Substitutions in a Minibinder Against Immunity Protein Imm6

The target was the Nakamurella immunity protein Imm6, or possibly one domain of it: MGATGTGIFENDDALAFLGQLRDADPKAVGDMVSGALRAVAQSEDGLEPAEVSRALVALALLLSAFEPDVLGTAPDSTDLLAWFADLEIELNPARRQVATGAVNRIVLVDDNEWIGQWTGTGQLAEALAPVYRLRDVLADSASDE

The starting design was a helical minibinder of 77 residues: SMEERIAKLVIESLKDFAEFLREVPVSEELKKEKFSRQVELLAEIALHARSEEEAKSFIERLYESAVKTVRKKAAEQ

The predicted pose of the binder on its target:
Amino acid sequence: MGATGTGIFENDDALAFLGQLRDADPKAVGDMVSGALRAVAQSEDGLEPAEVSRALVALALLLSAFEPDVLGTAPDSTDLLAWFADLEIELNPARRQVATGAVNRIVLVDDNEWIGQWTGTGQLAEALAPVYRLRDVLADSASDE
Amino acid sequence: SMEERIAKLVIESLKDFAEFLREVPVSEELKKEKFSRQVELLAEIALHARSEEEAKSFIERLYESAVKTVRKKAAEQ
């Protein structure tokens, strides 16, 4: 896949954030993941593509504990999965709340430049499909208690 | 069926949005752009809604957000 694909990891912002997470102090990764989600969930301004991409990466990483295939398009996804699993970052109730807020905000169209980049291109459905899949995995993971 | 009921909600919302666009003082080019975008996004909601209640909620939020955006653009002109 090229750097300009529609998948969650098929863009420079997502890959840059992955690099930042992998380079960070392991003890800081949980806060970085939560912070990326919070930036979108609690935004009072318009959403830019970079912050949406970071939130989607964060969401996919947290949900990989329940459905590893969400990382399937990431570079070296097996290694990525193992690395994140070793950090033991849980989708606790607080993270679940902010993750739910983030995904719901992303699919809302107003003041969302990430959505805007896909409208009128013929690629909106393709770009949104993995986002809706993450929403569904998030909802289903709560049922698994 | 749930799909038929959601489709009716989408159609009604789209009719309401078309009527709103008729009244707002923005260019015809912007009206066509916003209508096309609205159709595209309503279709995604309909395809991915897990219940009629969820669809209705998202359709209402989308409508309110779209109207706010168009009114902001009208005020900036």

The site on the target was largely helical. It offered nonpolar surface at Leu108, Val109, Ile115, Leu124, Leu128 and Tyr132. Its charged residues were mostly acidic, including Asp110 and Asp111 in a loop and Asp136 and Asp140 in a helix, with the basic Arg135 beside the latter pair.

All structures and binding effects described here were computed, and however plausible, none was measured. The starting design could not be placed reliably on the target, so its contacts were unknown. Each step made one substitution in the incumbent, the best design up to that point, and was judged against it.

Step 1. L41P put proline in the binder's second helix in place of Leu41, which had no established contacts. Predicted affinity was lower, and the binding position remained uncertain. Proline lacks the amide hydrogen needed for helical hydrogen bonding, so it may have distorted the helix as well as removing a large nonpolar side chain.

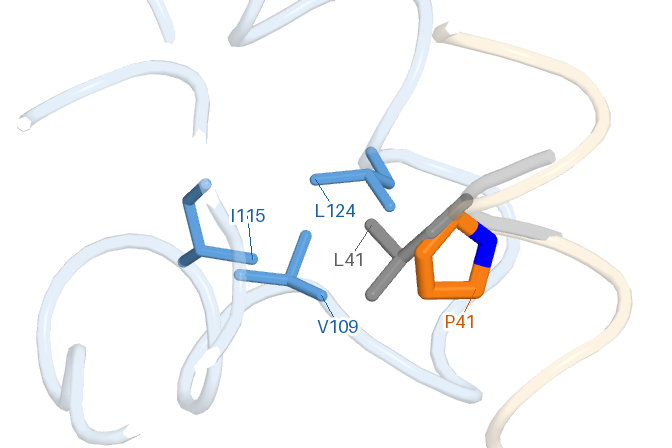
L41P is shown with the old side chain in gray, the new one in orange, and target residues Val109, Ile115 and Leu124 in blue. Each close-up shows one of several predicted models, with close polar atoms joined by dashes; the text goes by what most predictions agree on, which may be fewer bonds.

Step 2. E54D shortened the binder's Glu54, a third-helix residue with unknown partners, while keeping its charge. The variant ranked lower and had no dependable placement. Aspartate has less reach than glutamate and is a poorer helix former, and either difference could have mattered.

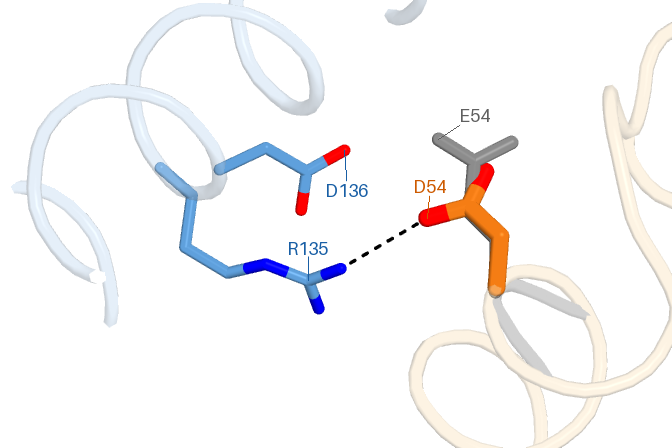
E54D is shown near target Arg135 and Asp136, with the old binder overlaid on the new pose.

Step 3. R50F exchanged Arg50, a binder loop residue with no assigned contacts, for phenylalanine. The predicted effect was negative. No reliable complex emerged, but giving up a positive charge may have been costly against a mostly acidic site.

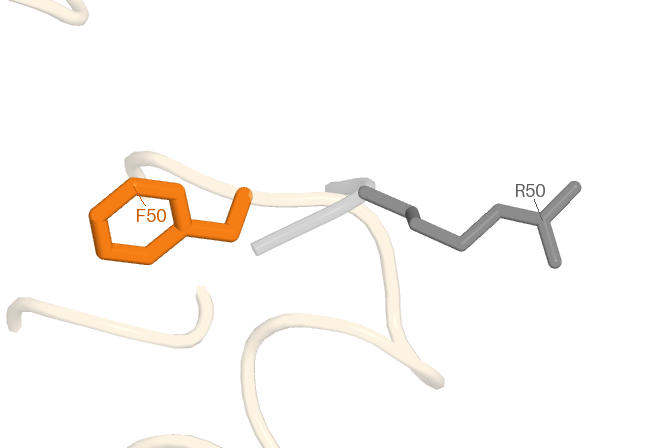
R50F is shown with the old binder overlaid on the new pose and no target residue near enough to draw.

Step 4. R50H replaced the same loop arginine with histidine, which is polar but shorter and mostly neutral. This design ranked lower, with its contacts unresolved. Polarity alone apparently did not make up for arginine's charge or length.

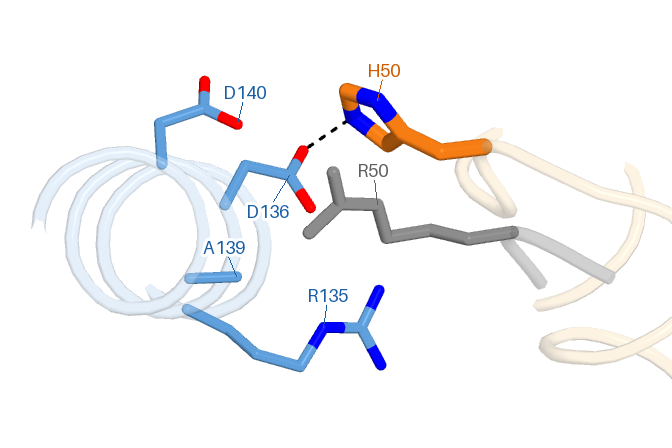
R50H is shown with target Arg135, Asp136, Ala139 and Asp140.

Step 5. T69H introduced an imidazole ring at Thr69 in the binder's third helix, where no contacts had been defined. Predicted affinity was essentially unchanged, and the incumbent kept threonine. His69 only grazed the target's Asp111, a contact probably too marginal to matter.

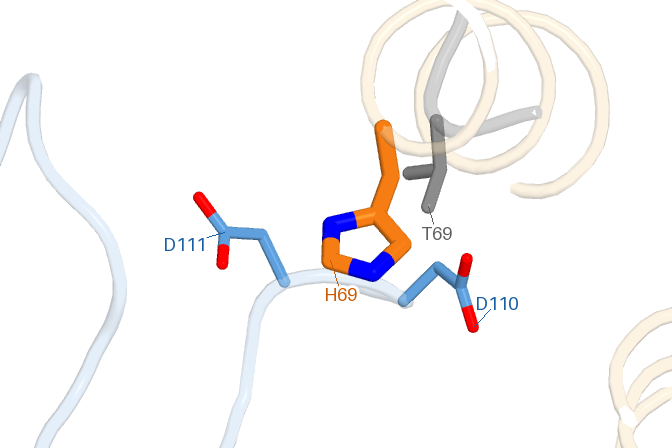
T69H is shown beside target Asp110 and Asp111.

Step 6. E54N both shortened and neutralized the binder's Glu54, whose partners were still unknown. The predicted effect was negative, and the model gave no trustworthy interface. As with aspartate, a loss of reach or helix stability was a possible cause.

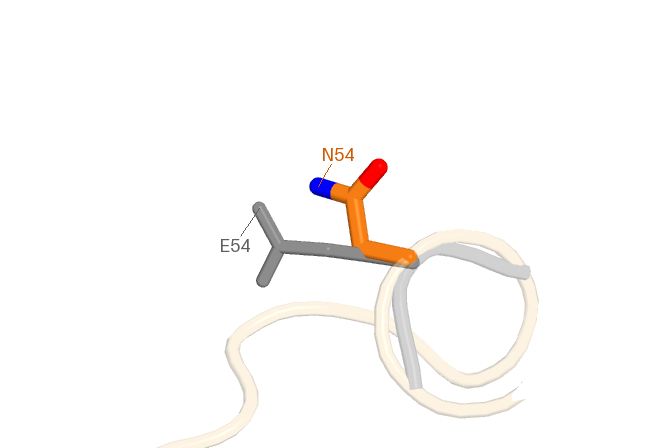
E54N is shown with the old binder superposed on the new pose and no target residue within drawing range.

Step 7. E54Y put a large aromatic side chain in place of the same glutamate. The variant ranked lower and could not be positioned with confidence. Taken with aspartate and asparagine, tyrosine suggested that this position preferred glutamate's combination of length, charge and helical tendency.

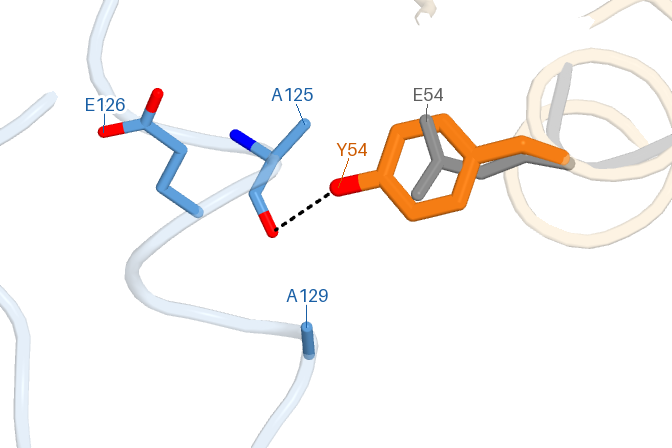
E54Y is shown with target Ala125, Glu126 and Ala129, the old binder being overlaid on the new pose.

Step 8. R50Q gave the binder's loop a flexible, neutral amide in place of Arg50, still without known contacts. Predicted affinity was lower, and the docking stayed ambiguous. Glutamine retained some of arginine's length and hydrogen bonding, which pointed to the missing charge as a likely cause.

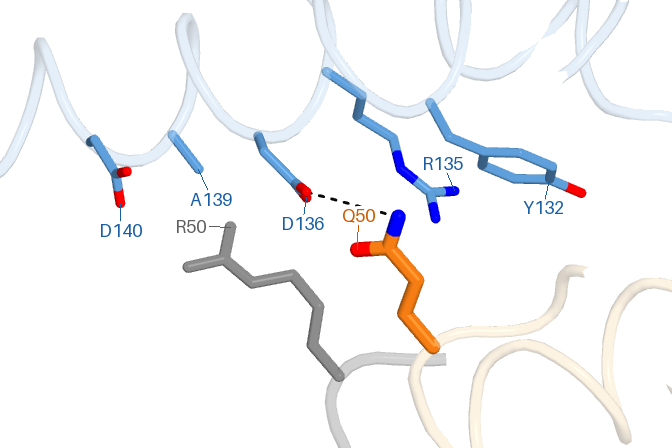
R50Q is shown with target Tyr132, Arg135, Asp136, Ala139 and Asp140.

Step 9. S65P placed proline in the binder's third helix at Ser65, whose interactions were undetermined. The design ranked lower. No contacts could be trusted, but a proline within a helix would be expected to kink or loosen it.

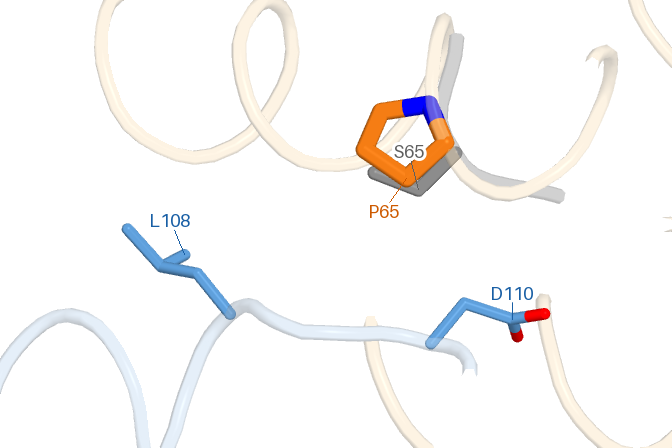
S65P is shown near target Leu108 and Asp110.

Step 10. E40R reversed the charge of Glu40, a residue of the binder's second helix with no identified partner. The predicted effect was negative. The binding position was too uncertain to explain why, although the result argued against simply adding positive charge because the site was acidic.

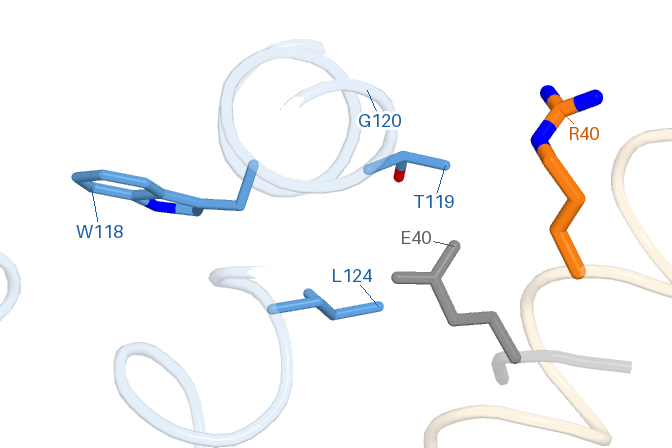
E40R is shown with target Trp118, Thr119, Gly120 and Leu124.

Step 11. L62F enlarged Leu62 in the binder's third helix, another residue of unknown contacts, while keeping it nonpolar. Predicted affinity was lower, again without a settled pose. The rigid ring may have fitted poorly into space that suited leucine.

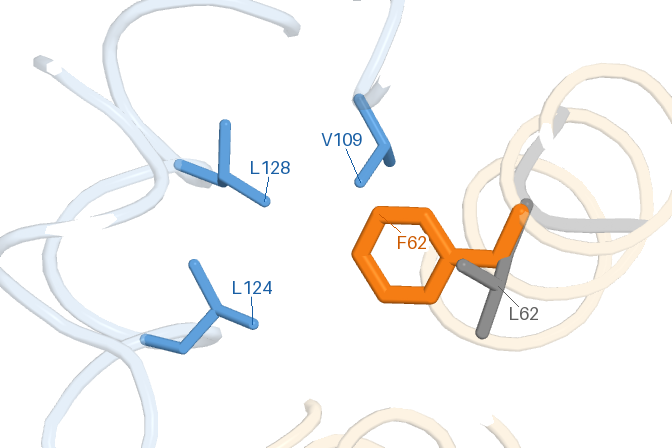
L62F is shown with target Val109, Leu124 and Leu128, the old binder being superposed on the new pose.

Step 12. R50Y replaced the binder's Arg50, its partners still undefined, with an aromatic ring bearing a hydroxyl group. The variant ranked lower and yielded no reliable contacts. Phenylalanine, histidine, glutamine and tyrosine had all fallen short, consistent with a preference for a long, positively charged side chain.

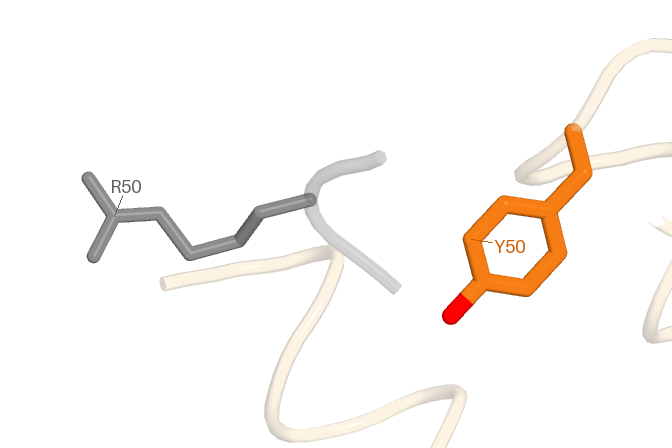
R50Y is shown with the old binder overlaid on the new pose and no target residue close enough to appear.

Step 13. I45E introduced a carboxylate at the nonpolar Ile45 of the binder's second helix, which had no established contacts. The predicted effect was negative, and the placement remained doubtful. If this position lay against nonpolar surface, stripping water from a charged group would have been expensive.

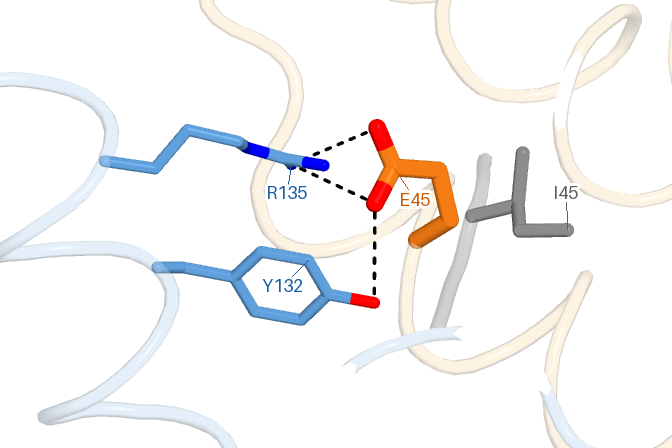
I45E is shown near target Tyr132 and Arg135.

Step 14. H48N exchanged the ring of His48, in the binder's second helix and without known partners, for a smaller amide. Predicted affinity was far higher, and the variant became the incumbent. The complex now had a credible pose, in which Asn48 lay against the target's Tyr132 and used its backbone to form a hydrogen bond with the target's Arg135. A compact polar side chain may have let the helix seat where histidine did not. Because the hydrogen bond came from the backbone, it probably reflected that fit more than any chemistry peculiar to asparagine.

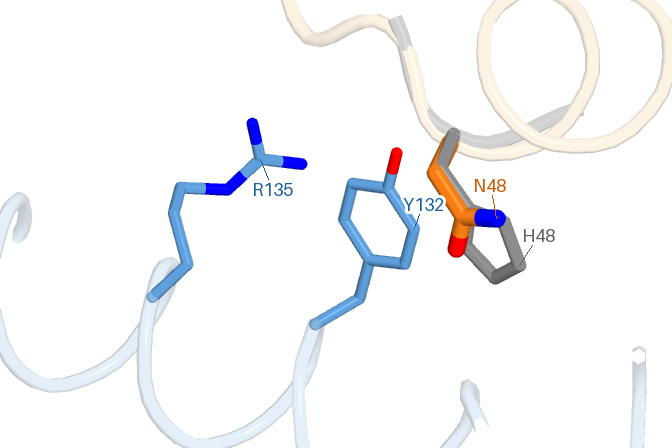
H48N is shown with target Tyr132 and Arg135.

Step 15. F58D, made in the design carrying H48N, put a short acidic side chain in the binder's third helix, where Phe58 had rested against the target's Asn104 and Leu108. The variant ranked higher and became the incumbent. Asp58 gave up the contact with Asn104, kept that with Leu108, and formed a salt bridge with the target's Arg135.

Nearby contacts also shifted. The binder's Arg50 left an unfavorable position against the like-charged Arg135 and met the target's Asp136. Better charge pairing probably explained the gain, outweighing two apparent costs: the binder's Asn48 lost its backbone hydrogen bond to Arg135, and its Glu54 came close to the like-charged Asp136.

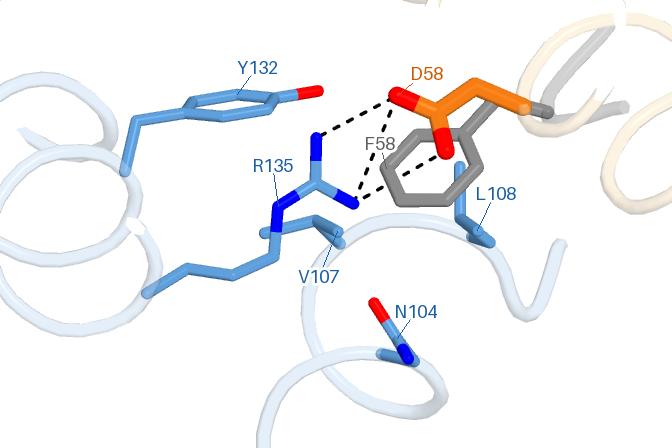
F58D is shown with target Asn104, Val107, Leu108, Tyr132 and Arg135.

Step 16. N48L, made in the design carrying H48N and F58D, replaced the binder's Asn48, which lay against the target's Tyr132, with a nonpolar side chain of similar branching. Predicted affinity was far lower, and asparagine was retained. Leu48 still touched Tyr132, but the binder's Ile45 lost its contact with the target's Leu108. Touching the tyrosine was therefore not sufficient. Leucine and histidine are both bulkier than asparagine and lack its side-chain amide, so either might have disturbed the seating of the second helix.

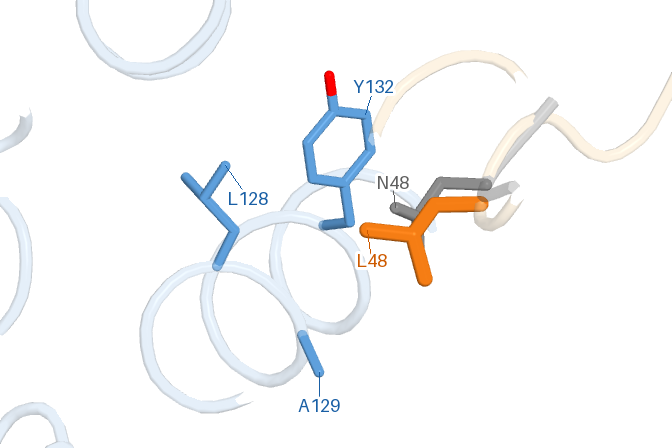
N48L is shown with target Leu128, Ala129 and Tyr132.

The best design overall carried H48N and F58D, ranked far higher than the start, and had a confidently predicted interface. Its sequence was: SMEERIAKLVIESLKDFAEFLREVPVSEELKKEKFSRQVELLAEIALNARSEEEAKSDIERLYESAVKTVRKKAAEQ

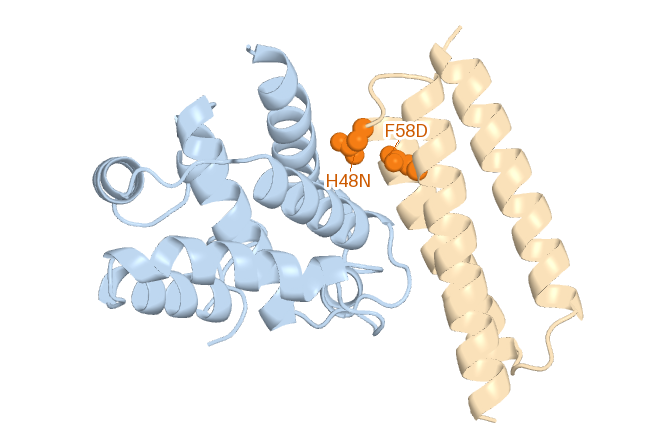
The whole final complex is shown with the target in pale blue, the binder in pale orange, and the side chains that differ from the start as orange spheres.

In this model, the binder's second and third helices covered the nonpolar part of the site. Binder residues Ile45, Asp58, Arg61 and Leu62 gathered around the target's Leu108. The binder's Leu41 met target Ile115, its Glu44 lay along Leu124, Ala125 and Leu128, and its Glu40 touched Thr119 and Leu124 while hydrogen bonding to the backbone of Gly120.

Polar contacts flanked this surface. The target's Asp110 formed a salt bridge with binder Lys34, and its backbone made hydrogen bonds with binder Arg37 and Ser65. The target's Arg135 paired with binder Glu54 and Asp58, while its Asp136 and Asp140 paired with binder Arg50. These contacts were consistent with many of the early losses but could not prove their causes, since those substitutions were made before a reliable pose existed.

Above all, the predictions favored a compact polar residue, asparagine, at binder position 48 against the target's Tyr132. They also favored locally matched charges, with aspartate at 58 and glutamate at 54 facing Arg135, and arginine at 50 facing Asp136 and Asp140. The aliphatic residues at binder positions 41, 45 and 62 were best retained over the target's Ile115 and Leu108, while position 69 tolerated histidine without benefit. The changes predicted to be worth avoiding were histidine or leucine at 48, loss of the positive charge at 50, shorter or aromatic residues at 54, charge reversal at 40, an acid at 45, phenylalanine at 62, and proline within either contacting helix.